Researcher: The target is peroxiredoxin, with this sequence: MDLAGRRFGLMLSTDPAHPNLQTAIGLSSAALTRGADVYLYLIDDGVAAVEDPRVQGLAERGAKLFVCAYGCQKRRLPLSERATNCGLVVLTDVINGTERFLALN

The starting nanobody is: EVQLVESGGGLVQAGGSLRLSCAASGFTFSDSAMGWYRQAPGKQRVVVASINAIFRTEYPDSVKGRFTISRDNAKNTVYLQMNSLKPEDTAVYYCAKYETGEGKEVAHWGQGTQVTVSS

Predicted structure:
């Protein structure tokens, strides 16, 4: 694994119909295949992707999945039992704790 | 009100294992960094493990490889698995919640649980 121990973070803020979801999945999958630790943070409209089978598939492969709890509450979406439900302070931990960070707005 | 309640302490023979639990309430647990500290009689309280909201952990050399901190955000609980215990590990163990931010200042302490390791 040529990226073993490297940390890659993504933030997704757009709804599941936006092309960013496929981009987030593709980049996360490629990073996991290379052995990176992947941190995926869903915020704003992106919270609606938490139960997408492809997103959950990344988590099953070891990606750390985070969801903005406020974003879910505002949209009257249930909190997932298959992600870490958290606030914006955790996003700062993702940014500061990864070596590369990408925001998909 | 922030509450941190430790459990799982006790008497154990050297070489044994013990698992401490800290039930947390009164704050957004999944946003917070947490830690375990210990204090032996007449000594300063010192960190033995910390874990942040994205599960990154840190340990001093004295316990590295023997102690493991973990968290269960669904149960608002932080754990300390202690293996290969030595008499030097005898102390009161405290759960700690850190202040928000990048510093390692403790905002709240638990009441502590006694761990005694006999030779």
């Amino acid at each position: 694994m040529d990226l073993a121990g490297r940390r890659f973070g993504l933030m997704l803020s757009t709804d599941p119909a936006h092309p960013n979801l496929q981009t987030a999945i593709g980049l996360s999958s490629a990073a996991l295949t290379r052995g990176a630790d992947v941190y995926l943070y869903l915020i704003d409209d992106g919270v609606a992707a938490v139960e997408d089978p492809r997103v959950q598939g990344l988590a099953e492969r070891g990606a750390k999945l985070f969801v903005c709890a406020y974003g879910c509450q505002k949209r009257r979406l249930p909190l997932s039992e298959r992600a870490t439900n958290c606030g914006l302070v955790v996003l700062t931990d993702v940014i500061n704790g990864t070596e590369r960070f990408l925001a998909l707005n | 009100e922030v509450q941190l309640v430790e459990s799982g302490g006790g008497l154990v023979q050297a070489g044994g294992s013990l698992r401490l639990s800290c039930a947390a309430s009164g704050f957004t647990f999944s946003d917070s960094a947490m830690g375990w500290y210990r204090q032996a009689p007449g000594k300063q309280r010192v960190v033995v493990a910390s874990i942040n909201a994205i599960f990154r952990t840190e340990y001093p050399d004295s316990v590295k490889g023997r102690f493991t901190i973990s968290r269960d955000n669904a149960k608002n609980t932080v754990y300390l698995q202690m293996n290969s215990l030595k008499p030097e590990d005898t102390a009161v163990y405290y759960c700690a919640k850190y202040e928000t931010g990048e510093g390692k200042e403790v905002a709240h302490w638990g009441q502590g649980t006694q761990v005694t390791v006999s030779s």

Modeller: All the structures and binding outcomes discussed here are computed predictions, not measurements.

Researcher: The first step is S30Y in the binder's CDR1, numbering sequentially along each chain. Is binding to the target preserved in this variant?

Modeller: No, predicted binding is reduced. A small hydroxyl side chain gives way to a large aromatic one, but neither version is placed reliably on the target, so contacts cannot explain the loss. The starting design remains the current lead.

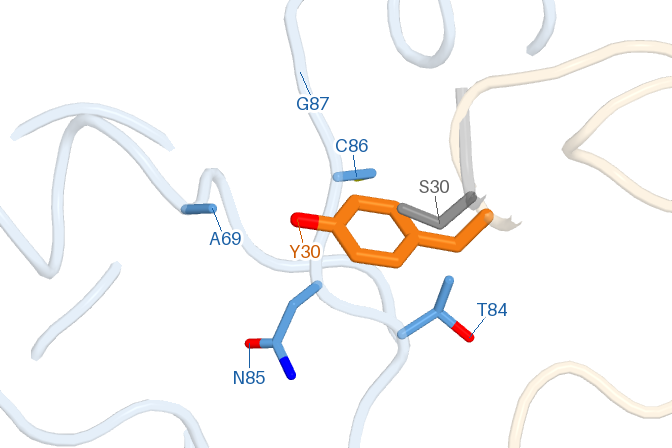
S30Y beside target T84, N85 and C86, with the old side chain gray, the new one orange and target residues blue. Dashes in these pictures mark polar contacts in a single prediction; the text goes by what most predictions agree on, which may be fewer bonds.

Researcher: Tell me whether G101S, in CDR3, leaves the nanobody binding better or worse than the current lead.

Modeller: Neither; predicted binding looks about equal. Serine adds a hydroxyl and allows less backbone freedom than glycine, but the binder's placement is uncertain with either. The glycine stays.

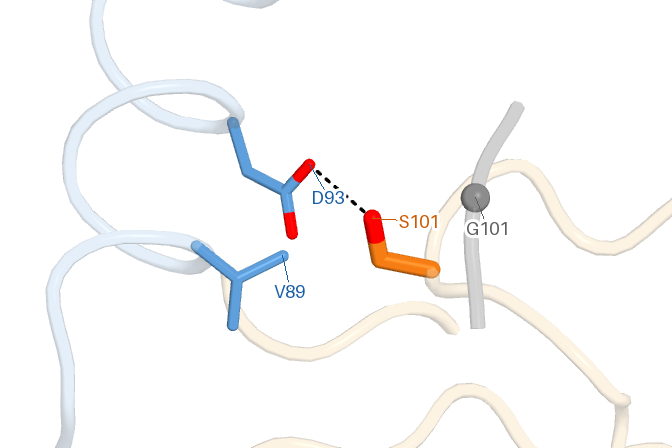
G101S near target V89 and D93, with the old binder laid onto the new pose.

Researcher: Is I54F, in CDR2, expected to be affinity-enhancing or affinity-reducing?

Modeller: It is expected to be reducing, so isoleucine stays. Both residues are hydrophobic, which suggests that the ring's size or shape is the difficulty, though neither design has a dependable pose to check that against.

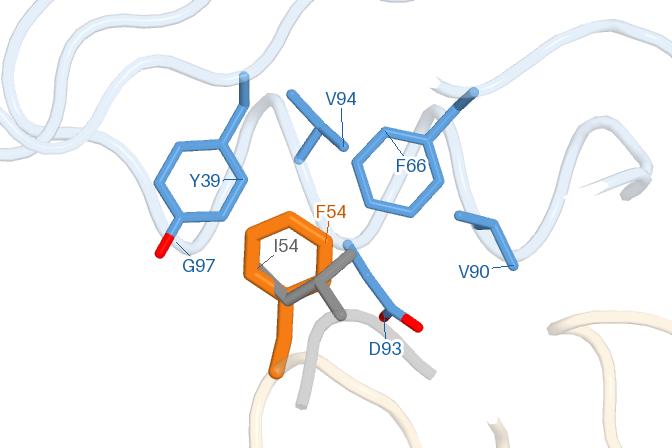
I54F among target Y39, F66, D93 and V94.

Researcher: Is binding preserved with I54D at the same position?

Modeller: No, it is predicted to fall. Aspartate replaces a branched hydrocarbon with a carboxylate, which is costly to remove from water. That may matter here, but the complex is too uncertain before and after to identify a lost contact.

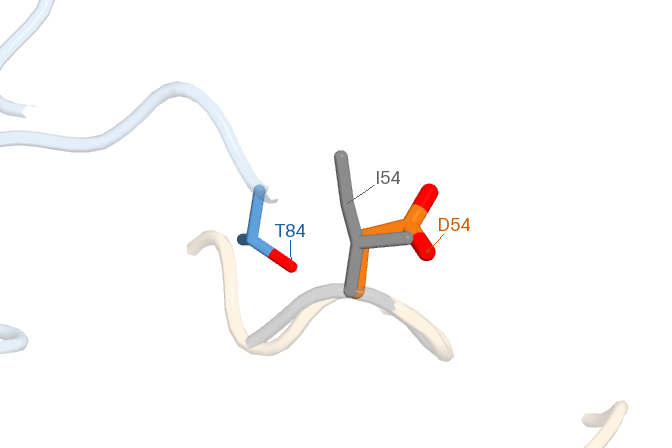
I54D near target T84, with the old binder laid onto the new pose.

Researcher: Back in CDR1, does S30R leave binding better or worse than the current lead?

Modeller: Worse, by the prediction. Arginine is long and positively charged, and like tyrosine it is much larger than serine. Bulk is a possible common cause, although the binder has no trustworthy placement with either serine or arginine.

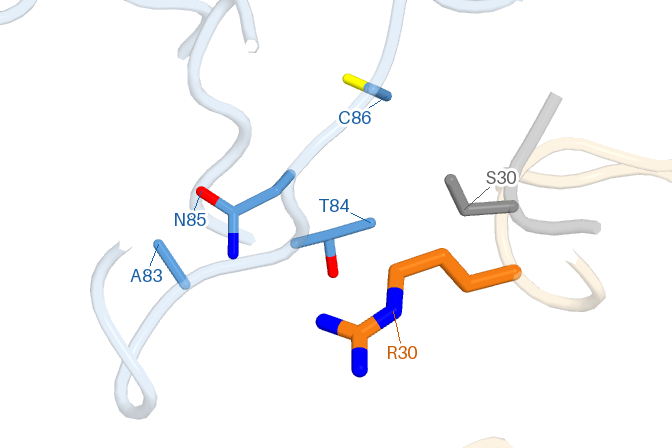
S30R beside target A83, T84, N85 and C86.

Researcher: Is S30A expected to enhance or reduce affinity?

Modeller: It is expected to enhance it. The previously uncertain binder now takes a well-defined pose, with A30 just brushing target T84, N85 and V90. Alanine is serine without the hydroxyl, and such light contact suggests that the gain comes from a small, nonpolar residue fitting easily against the target. The S30A variant becomes the current lead.

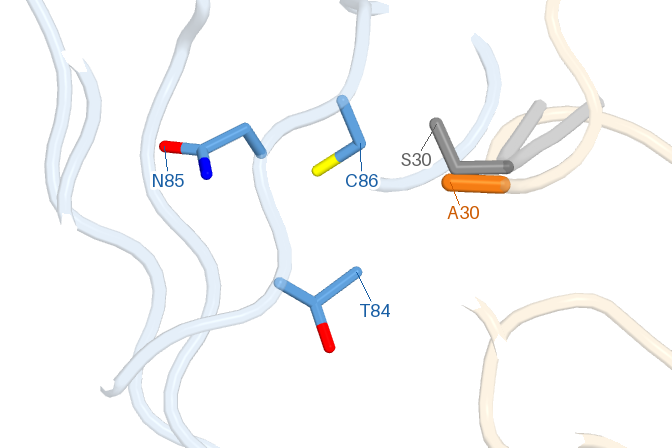
S30A beside target T84, N85 and C86.

Researcher: Is binding preserved when A53H is added in CDR2?

Modeller: No, predicted binding is greatly reduced. In the current lead, the methyl group of A53 rests against V90 on a target helix. With histidine, the binder no longer has a reliable pose. I infer that this close approach leaves too little room for a polar ring.

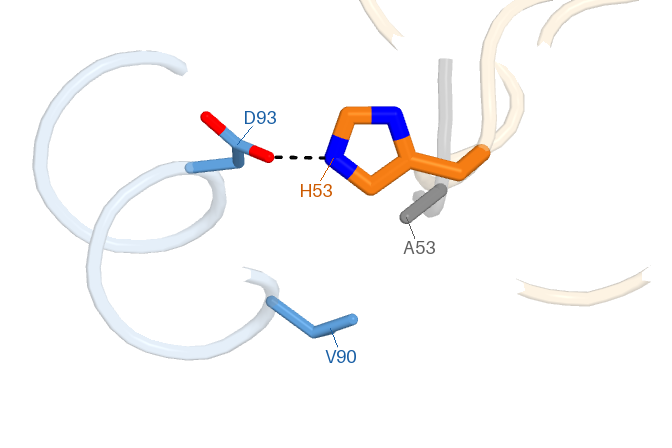
A53H beside target V90 and D93.

Researcher: Tell me whether the neighbouring mutation N52Y makes binding better or worse.

Modeller: Far worse, as modelled. Binder N52 only grazes target D93, yet the tyrosine variant cannot be placed with confidence. A lightly contacting residue may still occupy a confined space or help shape its loop, and a large ring could upset either arrangement.

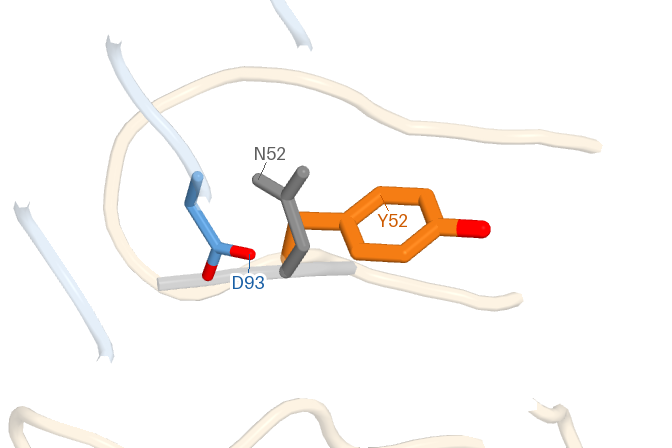
N52Y near target D93, with the variant laid onto the earlier design's pose.

Researcher: Is T28A, in CDR1, expected to be affinity-enhancing or affinity-reducing?

Modeller: Expected to be enhancing. The mutation removes a hydroxyl and a branch near the backbone, but neither threonine nor alanine keeps a consistent contact with the target. The contacts therefore don't explain the gain, though an effect on the loop is possible. The current lead is now T28A/S30A.

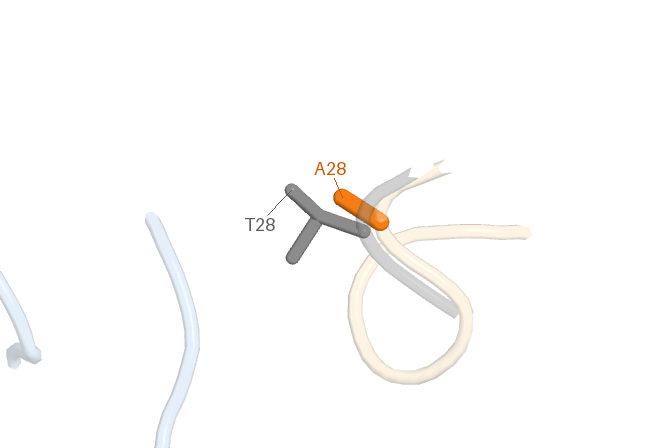
T28A on the binder, with no target residue close enough to be drawn.

Researcher: Is binding to the target preserved with T100D in CDR3?

Modeller: No, the computed binding is weaker. Binder T100 makes glancing contact with target V89, whereas aspartate has no lasting contact. Threonine's methyl group is plausibly a better neighbour for valine than a charged carboxylate is, and threonine is retained.

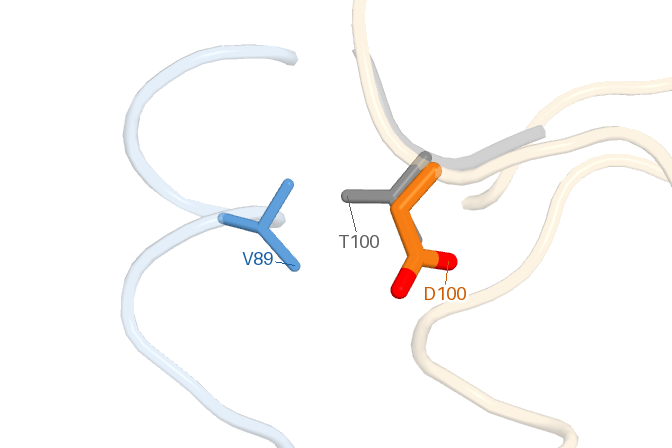
T100D near target V89.

Researcher: Does R56I, in CDR2, leave binding better or worse than the current lead?

Modeller: Better, in the prediction. Binder R56 lies against R7 on a target strand, bringing positive charges close together. Isoleucine still packs against R7 and also meets target G97. It probably relieves the repulsion while keeping a hydrocarbon surface against the target. R56I is carried forward, making the current lead T28A/S30A/R56I.

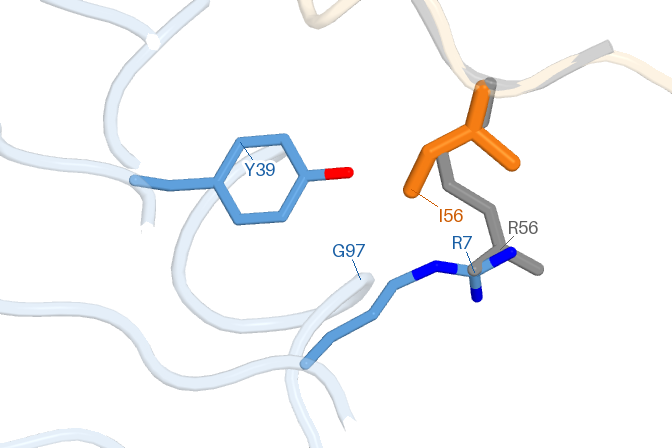
R56I beside target R7, Y39 and G97.

Researcher: Is I54K expected to raise or lower affinity on that background?

Modeller: It is expected to lower it sharply. Binder I54 nestles among target Y39, F66, D93 and V94, a mostly hydrophobic patch, and the lysine variant loses the defined pose despite that nearby aspartate. Together with the phenylalanine and aspartate results, this suggests a site suited to a medium-sized aliphatic side chain and unsuited to either charge.

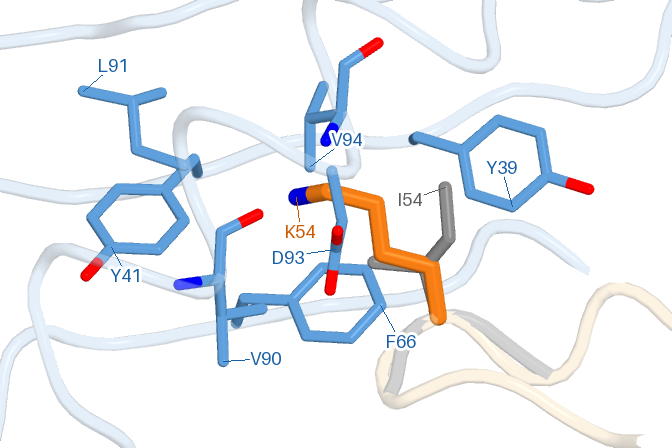
I54K among target Y39, F66, D93 and V94, with the variant laid onto the earlier design's pose.

Researcher: Is binding preserved in the A30I variant?

Modeller: No, it is predicted to be reduced. In the current lead, A30 lightly touches target N85 and V90, while isoleucine presses against target T84 and C86. Closer packing is not always a benefit, and the larger side chain may shift CDR1 from its preferred position. Alanine stays.

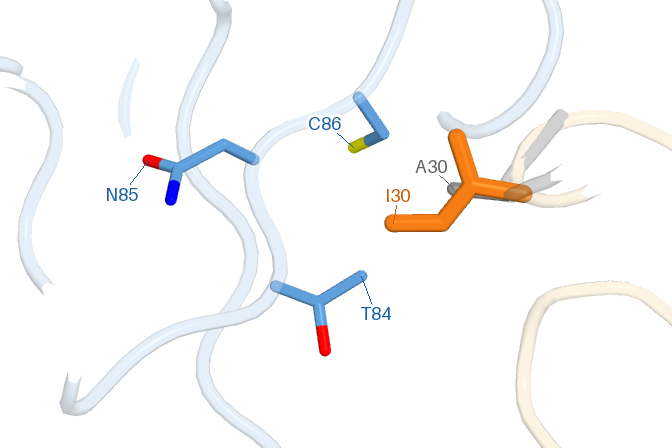
A30I beside target T84, N85 and C86.

Researcher: Tell me whether A30K leaves the nanobody binding better or worse.

Modeller: Much worse, according to the prediction. Alanine's light contacts with target N85 and V90 give way to an uncertain placement of the whole binder. Lysine adds both length and charge. With tyrosine and arginine ranking below serine, and serine, isoleucine and lysine below alanine, the position appears to favor a residue that is both small and nonpolar.

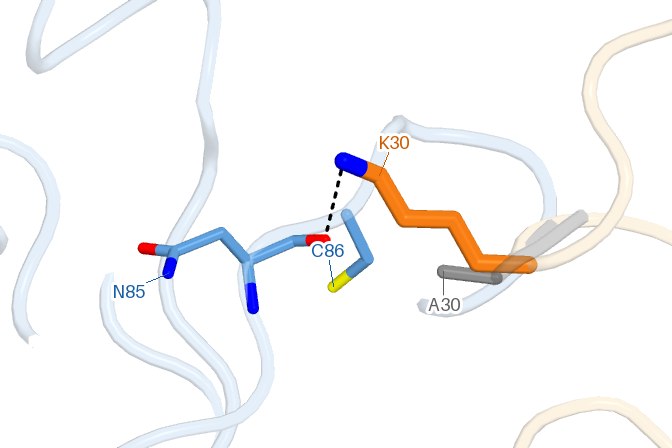
A30K beside target N85 and C86.

Researcher: Is I56F, in CDR2, expected to be affinity-enhancing or affinity-reducing?

Modeller: Expected to be strongly reducing. Phenylalanine keeps isoleucine's contacts with target R7 and G97 and also reaches target Y39, so the contacts alone don't account for the drop. One possibility is that the rigid ring disturbs the fit of binder I54, which also leans on Y39.

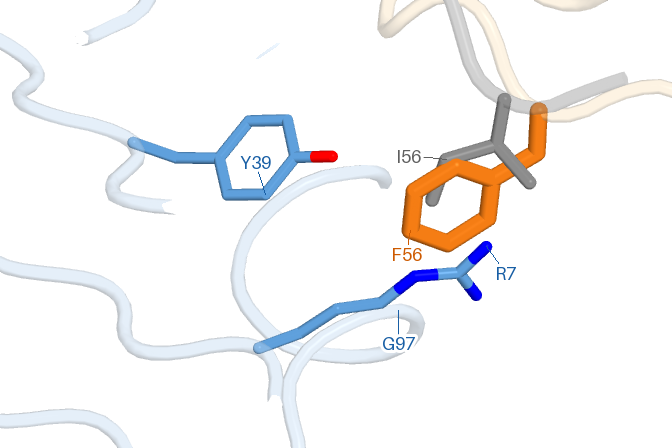
I56F beside target R7, Y39 and G97.

Researcher: Is binding preserved with E102I in CDR3?

Modeller: Yes, it is essentially preserved in the prediction. Binder E102 forms a hydrogen bond to target N96, while isoleucine finds no regular partner. That bond seems to contribute little overall, perhaps because water can satisfy the same groups. With no clear gain, the current lead keeps glutamate.

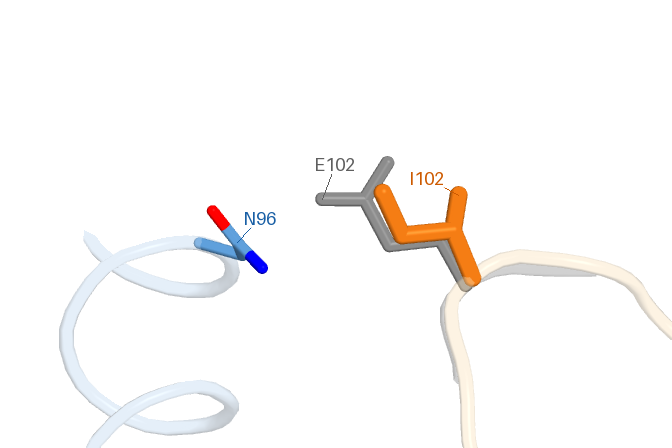
E102I near target N96.

Researcher: Does D31Y, in CDR1, leave binding better or worse than the current lead?

Modeller: The modelled binding is far worse. Binder D31 hydrogen-bonds to the backbone of G87 in a target loop and sits against target V89 and V90. With tyrosine, no dependable pose emerges. Its hydroxyl can form hydrogen bonds, but it lies at the end of a bulky ring and probably cannot reproduce aspartate's short reach.

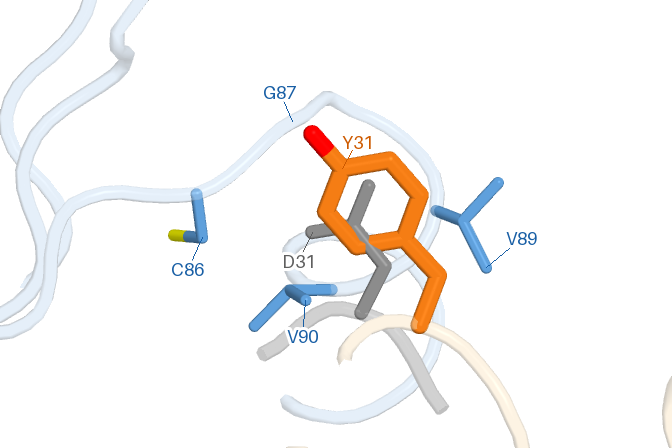
D31Y beside target G87, V89 and V90.

Researcher: Is D31L expected to enhance or reduce affinity?

Modeller: It is expected to reduce it greatly, and the binder's placement again becomes uncertain. Leucine is closer to aspartate in size and could suit target V89 and V90, but its side chain cannot hydrogen-bond to the G87 backbone. Both replacements point to a need for a compact hydrogen-bond acceptor here.

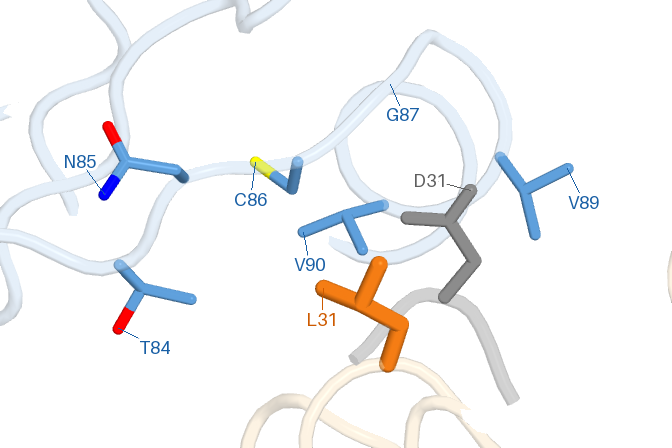
D31L beside target C86, G87, V89 and V90.

Researcher: Which design ranks best overall?

Modeller: The T28A/S30A/R56I variant, which has a confidently modelled interface and far better predicted binding than the start. Its sequence is: EVQLVESGGGLVQAGGSLRLSCAASGFAFADSAMGWYRQAPGKQRVVVASINAIFITEYPDSVKGRFTISRDNAKNTVYLQMNSLKPEDTAVYYCAKYETGEGKEVAHWGQGTQVTVSS

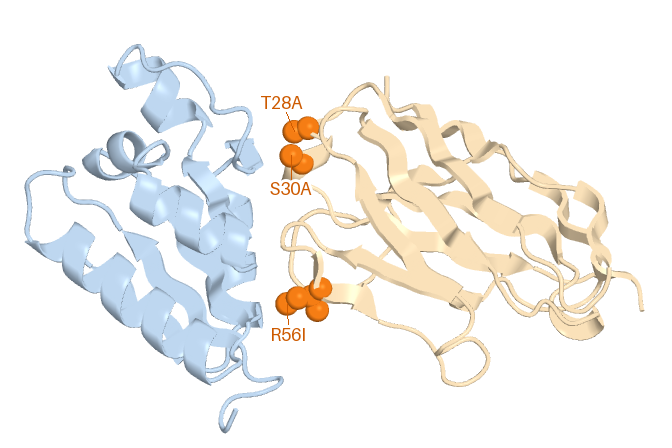
The whole final complex, with the target pale blue, the binder pale orange and the T28A/S30A/R56I side chains as orange spheres.

Researcher: What does this target want from a binder?

Modeller: The predictions favor a hydrophobic CDR2 surface alongside a polar anchor in CDR1. In CDR2, that means a small A53 against target V90, an aliphatic I54 against target Y39, F66, D93 and V94, and an uncharged, aliphatic I56 beside target R7 and G97. Binder F55 lies against target K64 and F66, although no mutation tests it.

In CDR1, they favor D31 for its hydrogen bond to the target G87 backbone, a small nonpolar residue at position 30, and alanine at 28 for reasons the contacts leave open. In CDR3, threonine is preferred to aspartate at 100, while the mutations at 101 and 102 make little difference.

The predictions argue against bulk at binder position 30, aromatic replacements at 31, 52, 53, 54 and 56, either charge at 54, a positive charge facing target R7, and giving up the hydrogen bond made by binder D31.